Researcher: Which surface of the target does the binder cover?

Modeller: A face of strands and adjoining loops on Ig-like protein group 2 from Mucilaginibacter yixingensis, possibly just one domain of that protein. Every structure and binding change here is a computed prediction, not an observation.

Researcher: The binder is an antibody Fv with a heavy chain (HC) and light chain (LC), each numbered sequentially.

Target: MKVKRIYGILFLILMIGAFSCQKADLQSVLQSISFNDQTLNLKVGDTQTLKPVFTPDSFSTLPVVWSTGDESVVTVSQTGIIYATSPGTTWVSVKDKNSATKGKLVIVVTN

Starting binder: VH: QVQLQESGPGLVKPSETLSLTCSISGVSIDDGGQSWIRQSPGKGLEWIGYIINEGYTDYNPSLKSRLTISVDTSKNQFSLKITSVTAADTAVYYCASQEEGTNNAFVYWGQGTPVTVSS VL: EIVLTQSPATLSVSPGGRASLSCRASQSVSGSLSWYQQKPGQAPRLVIYGASRRATDISPRFSGSRSGTDFNLTISRMQSGDFAVYFCQQTNLFPYTFGQGTKLEIK

Each step is compared with the parent, the best design so far. How would the binder fare with HC p.Gly33Met?

Modeller: Likely worse than the parent. This CDR-H1 glycine only grazes target Trp91, and the methionine variant has no reliable pose. There may be no room for a long side chain.

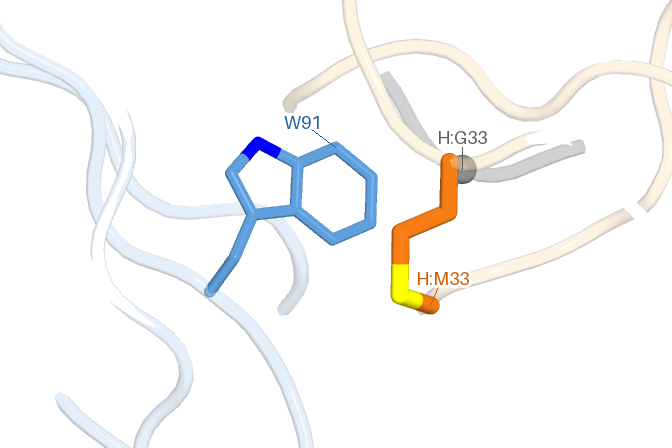
HC p.Gly33Met near target Trp91, with the old side chain gray, the new orange and target residues blue. Each close-up shows one of several predicted models, with close polar atoms joined by dashes; some don't hold up in repeat predictions, and the text doesn't count them.

Researcher: Do HC p.Tyr56Leu and LC p.Asn92Met together reduce affinity?

Modeller: Yes, the predicted drop is large. In the parent, Tyr56 in CDR-H2 rests on target Val106, and Asn92 in CDR-L3 hydrogen-bonds to the target Pro87 backbone. The variant cannot be placed confidently, and neither substitution can be singled out.

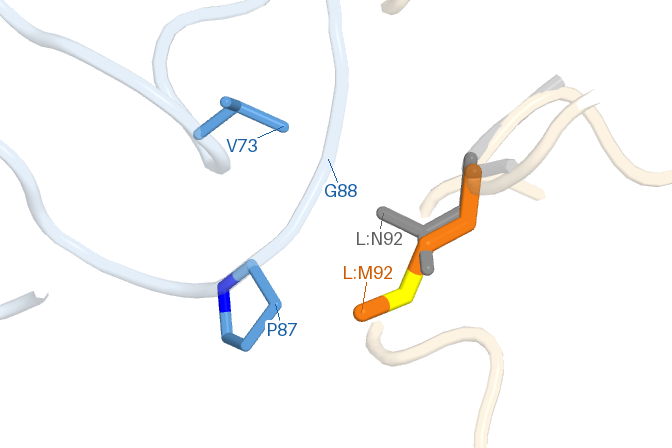
LC p.Asn92Met, overlaid on the parent's pose, near target Val73, Pro87 and Gly88.

Researcher: Before I order LC p.Phe94Tyr, does it hurt binding?

Modeller: Yes, predicted binding suffers. Either CDR-L3 ring lies against target Thr89, so the contacts don't explain why.

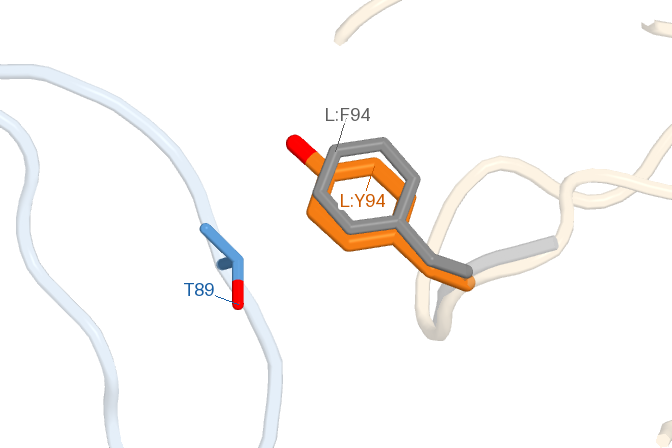
LC p.Phe94Tyr beside target Thr89.

Researcher: Is binding better after HC p.Tyr56Thr?

Modeller: It is predicted to be worse, and the pose becomes uncertain. Threonine probably cannot replace the broad ring covering target Val106.

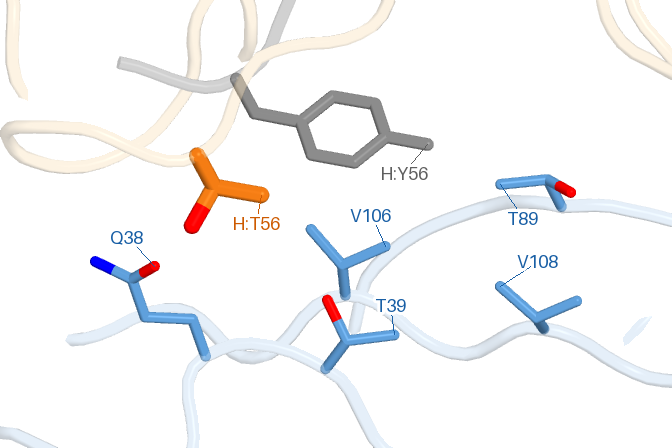
HC p.Tyr56Thr near target Thr89, Val106 and Val108.

Researcher: Could HC p.Ile52His weaken the interaction?

Modeller: Yes, likely by a lot. This CDR-H2 isoleucine nestles against target Trp91 and Lys104, while histidine yields no dependable pose. A polar ring may fit poorly between an indole and lysine's hydrocarbon stem.

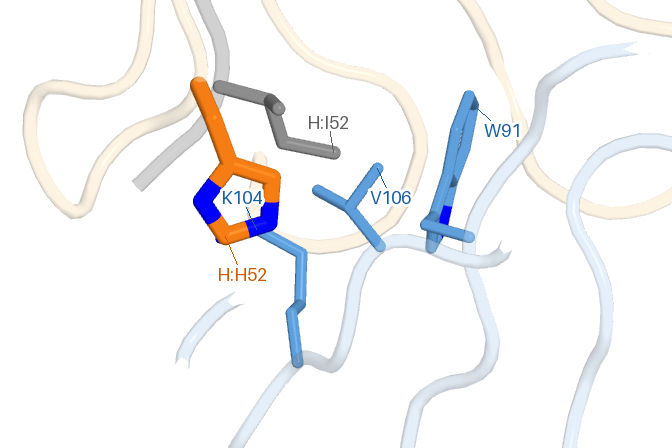
HC p.Ile52His, overlaid on the parent's pose, near target Trp91, Lys104 and Val106.

Researcher: How would HC p.Ile29Leu with HC p.Tyr56Arg compare?

Modeller: Likely far worse, with no trustworthy pose. Ile29 in CDR-H1 only brushes target Lys104. Trading the ring on target Val106 for a flexible, charged chain is a plausible cause, but the substitutions aren't separated.

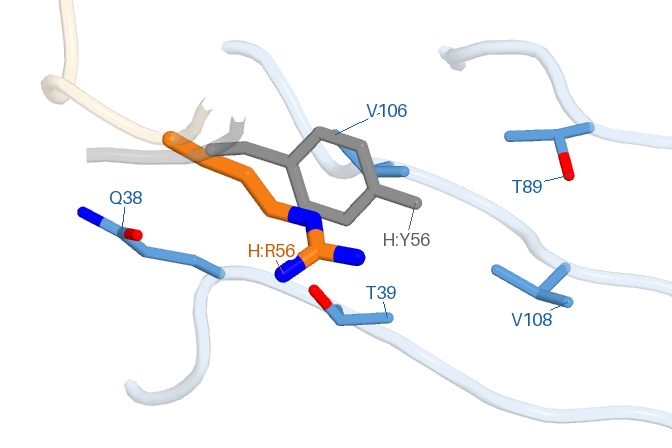
HC p.Tyr56Arg, overlaid on the parent's pose, near target Thr89, Val106 and Val108.

Researcher: Does HC p.Asp30Ser reduce affinity?

Modeller: Yes, in the model. This CDR-H1 position keeps its backbone hydrogen bond to target Lys104, so the loss may reflect removing a negative charge near that lysine.

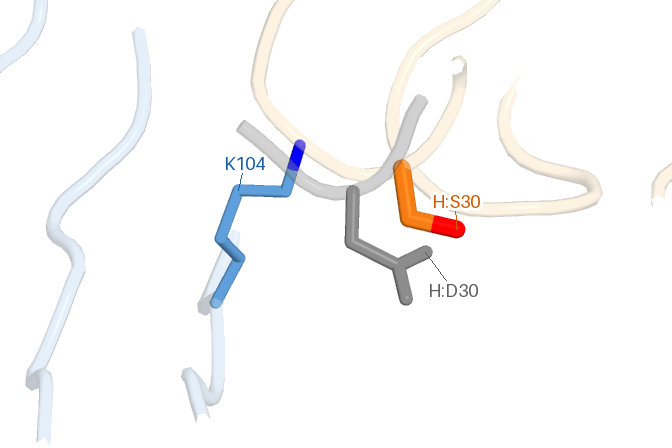
HC p.Asp30Ser beside target Lys104.

Researcher: Would ordering HC p.Gly55Asp cost me binding?

Modeller: No, it is predicted to help greatly and becomes the parent. The CDR-H2 glycine skims target Gln38, and aspartate makes no lasting target contact. Elsewhere, HC Asn104 gains packing against target Asp70, while HC Glu100 loses a hydrogen bond to target Ser67. These shifts don't readily explain so large a gain.

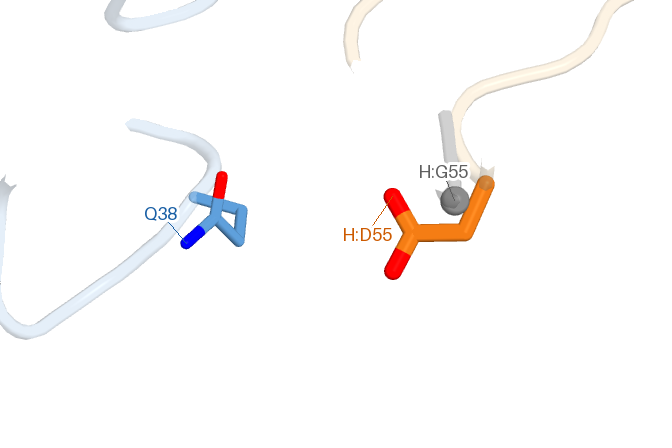
HC p.Gly55Asp near target Gln38.

Researcher: Is binding better with HC p.Glu99Arg?

Modeller: No, it is computed to be far worse. Either CDR-H3 residue hardly reaches target Gly69 and Trp91, and HC Glu100 even gains a hydrogen bond to that tryptophan. Reversing the charge may disturb the loop, but the contacts don't show it.

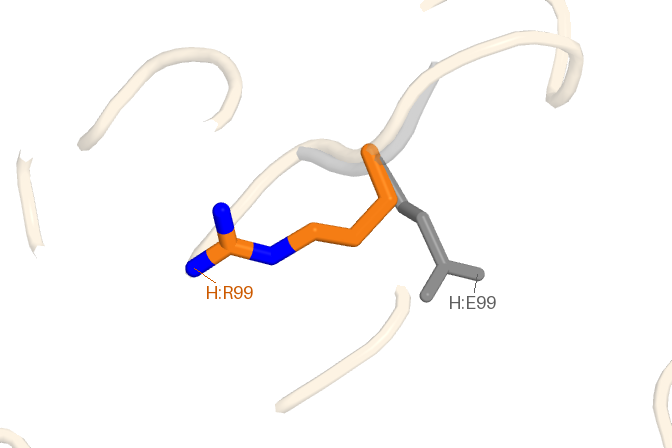
HC p.Glu99Arg, with no target residue close enough to draw.

Researcher: Could HC p.Asn104Gln with LC p.Leu93Val weaken the interaction?

Modeller: Yes, likely severely, and the pose is unresolved. Asn104 in CDR-H3 hydrogen-bonds to target Thr90 and the Gly69 and Thr89 backbones, whereas Leu93 in CDR-L3 only grazes target Pro87 and Gly88. A longer amide might overshoot its partners, though either substitution could be responsible.

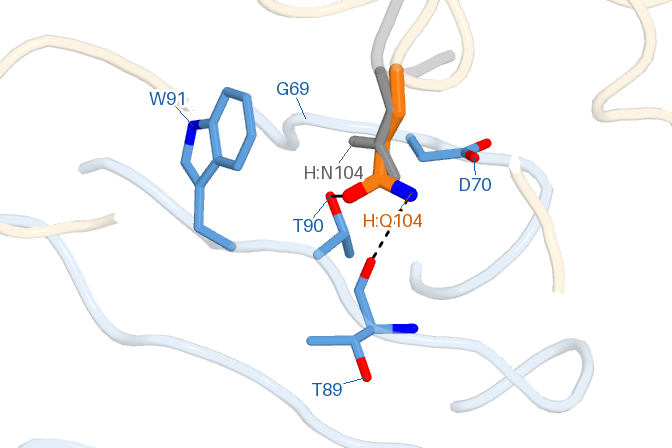
HC p.Asn104Gln among target Gly69, Asp70, Thr89 and Thr90.

Researcher: How would LC p.Asn92Met fare alone?

Modeller: Likely better, and it is carried forward. Methionine gives up hydrogen bonds to the target Pro87 and Thr89 backbones and only skims that stretch. However, LC Leu93 now presses on target Pro87, and HC Asn103 replaces LC Ser32 in bonding to target Ser72, so the benefit may be indirect. This points to HC p.Tyr56Leu in the earlier pairing, although the parent differed.

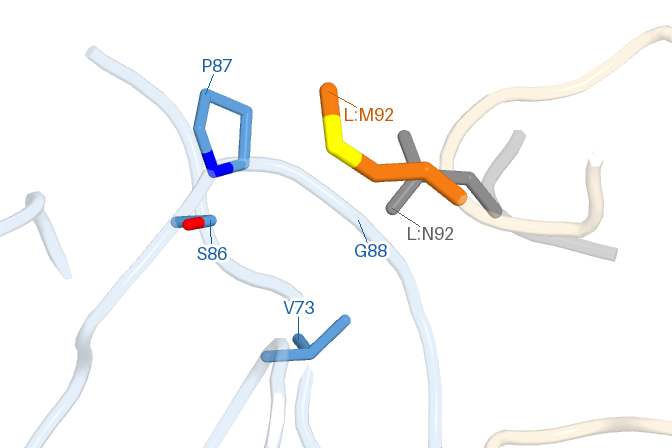
LC p.Asn92Met near target Ser86, Pro87 and Gly88.

Researcher: Does HC p.Gly101Val reduce affinity?

Modeller: Yes, sharply in the prediction. This CDR-H3 glycine bonds backbone to backbone with target Thr68, and valine leaves no convincing pose. A branched side chain probably obstructs that close approach.

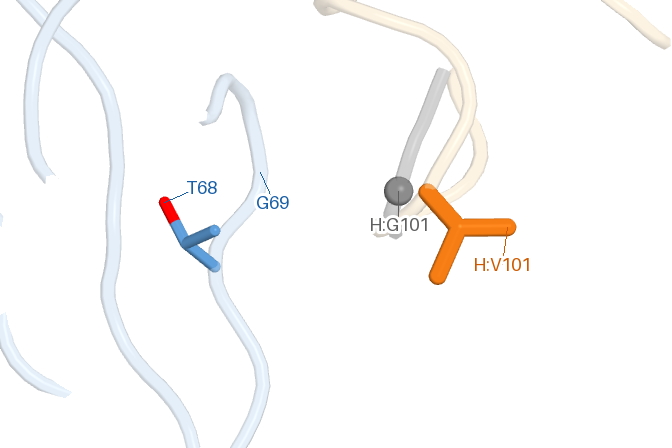
HC p.Gly101Val beside target Thr68 and Gly69.

Researcher: Before I order HC p.Glu99Arg on this parent, does it hurt?

Modeller: Yes, predicted binding again suffers badly. Target contact there stays marginal. HC Glu100 gains contacts with target Trp91 and Ser93, while HC Asn53 loses its hydrogen bond to target Lys104. The cause remains unclear.

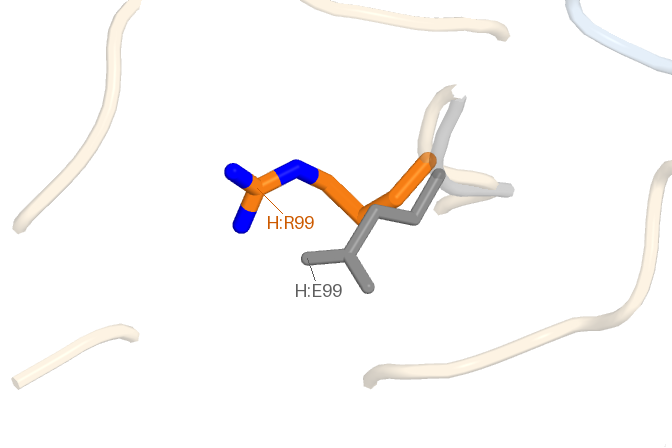
HC p.Glu99Arg, with no target residue within drawing range.

Researcher: Is binding better after HC p.Asp31Asn with HC p.Asn103Phe?

Modeller: It is predicted to be about unchanged, so the parent stays. In CDR-H1, the salt bridge to target Lys102 becomes a hydrogen bond. In CDR-H3, phenylalanine keeps the backbone bond to target Gly69 and trades hydrogen bonds to Asp70 and Ser72 for broader packing along that target loop. Gains and losses may cancel.

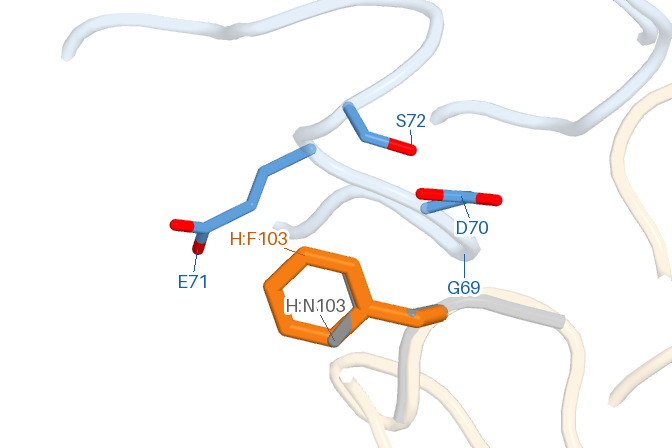
HC p.Asn103Phe along target Gly69, Asp70, Glu71 and Ser72.

Researcher: Could HC p.Glu100Asp with LC p.Met92Gln weaken the interaction?

Modeller: Unlikely; the model expects it to strengthen, and both enter the parent. The shorter CDR-H3 acid keeps its links to target Ser67, Ser93 and Lys102, and hydrogen-bonds to Trp91 instead of packing against it. LC Gln92 restores a hydrogen bond to the target Pro87 backbone, while HC Asn103 loses its bond to target Ser72. Either substitution could supply the gain.

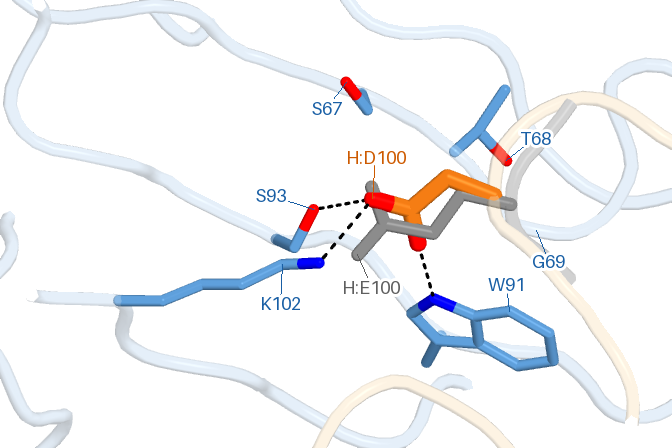
HC p.Glu100Asp among target Ser67, Trp91, Ser93 and Lys102.

Researcher: How would HC p.Asp30Asn with LC p.Gln92Asp fare?

Modeller: Likely far worse. HC Asn30 keeps the backbone bond to target Lys104 but, like serine, lacks the charge. LC Asp92 loses the bond to the target Pro87 backbone. Since methionine managed without it, the added charge may matter more, though both substitutions remain suspects.

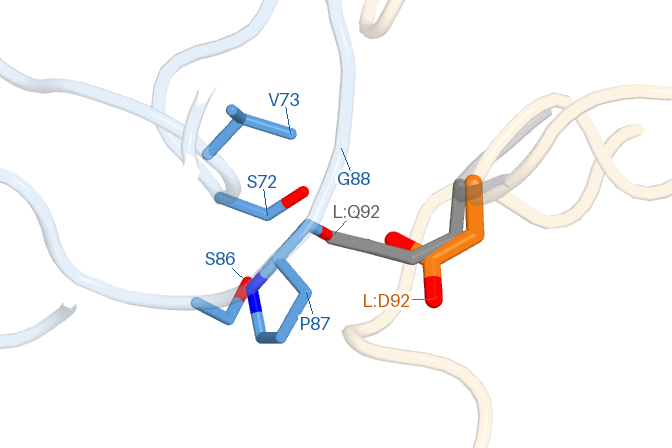
LC p.Gln92Asp near target Ser86, Pro87 and Gly88.

Researcher: Do HC p.Tyr56Phe and HC p.Asn104Asp together reduce affinity?

Modeller: Yes, the model has it falling. Phenylalanine keeps the packing on target Thr89, Val106 and Val108 and adds Thr39. HC Asp104 loses the bond to the target Thr89 backbone and puts a negative charge beside target Asp70. Repulsion is plausible, but the lost tyrosine hydroxyl could contribute.

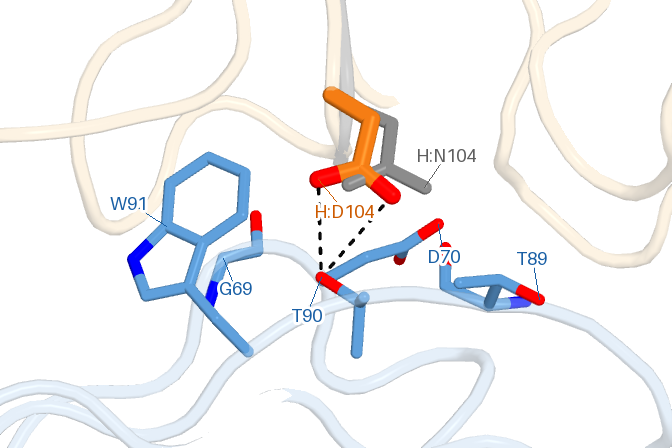
HC p.Asn104Asp beside target Asp70, Thr89 and Thr90.

Researcher: Would ordering LC p.Ser30Ala with LC p.Gly31Asn hurt binding?

Modeller: No, the pair is predicted to be essentially neutral, and the parent stands. In CDR-L1, serine brushes target Ser72 and Ser86, and alanine only Ser72. LC Asn31 retains glycine's backbone bond to target Ser72, so these side chains probably matter little.

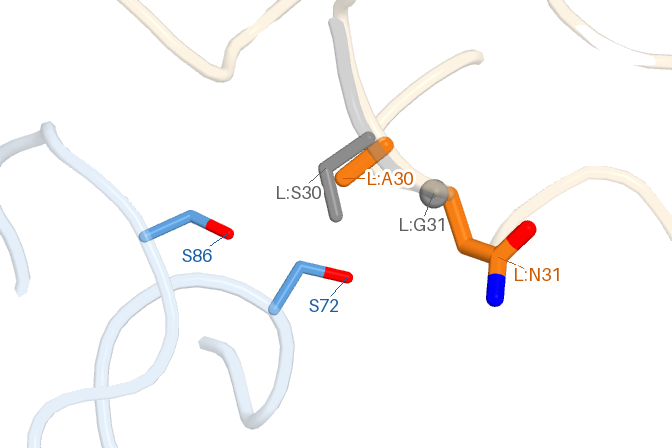
LC p.Ser30Ala and LC p.Gly31Asn near target Ser72 and Ser86.

Researcher: Which design is best overall?

Modeller: The one carrying HC p.Gly55Asp, HC p.Glu100Asp and LC p.Asn92Gln relative to the start. It is predicted to bind far better, with a confidently modelled interface.

Its sequence: VH: QVQLQESGPGLVKPSETLSLTCSISGVSIDDGGQSWIRQSPGKGLEWIGYIINEDYTDYNPSLKSRLTISVDTSKNQFSLKITSVTAADTAVYYCASQEDGTNNAFVYWGQGTPVTVSS VL: EIVLTQSPATLSVSPGGRASLSCRASQSVSGSLSWYQQKPGQAPRLVIYGASRRATDISPRFSGSRSGTDFNLTISRMQSGDFAVYFCQQTQLFPYTFGQGTKLEIK

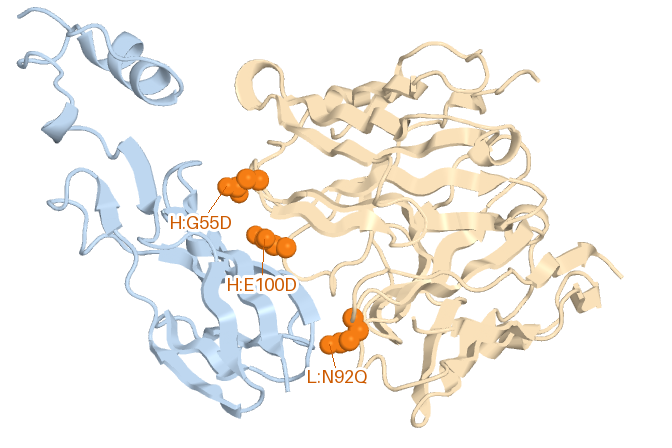
The final complex, with the target pale blue, the binder pale orange and side chains differing from the start as orange spheres.

Researcher: What does this target want from a binder?

Modeller: The predictions favor nonpolar cover on its strands, with HC Ile52 against target Trp91 and Lys104, and an aromatic HC Tyr56 over target Val106 and Val108. LC Phe94 suits target Thr89. They favor acids near the target's lysines: HC Asp30 by Lys104 and HC Asp100 at Lys102, which HC Asp31 also reaches, perhaps less critically.

Along target Thr68 to Asp70, they favor close backbone pairing through HC Gly101, Asn103 and Asn104, the last offering a short, neutral amide to target Thr89 and Thr90. An uncharged LC residue 92 seems best by target Pro87, and HC Asp55 is favored without steady contact.

They argue against bulk at HC Gly33 or Gly101, arginine at HC Glu99 and, less certainly, acids at HC 104 or LC 92.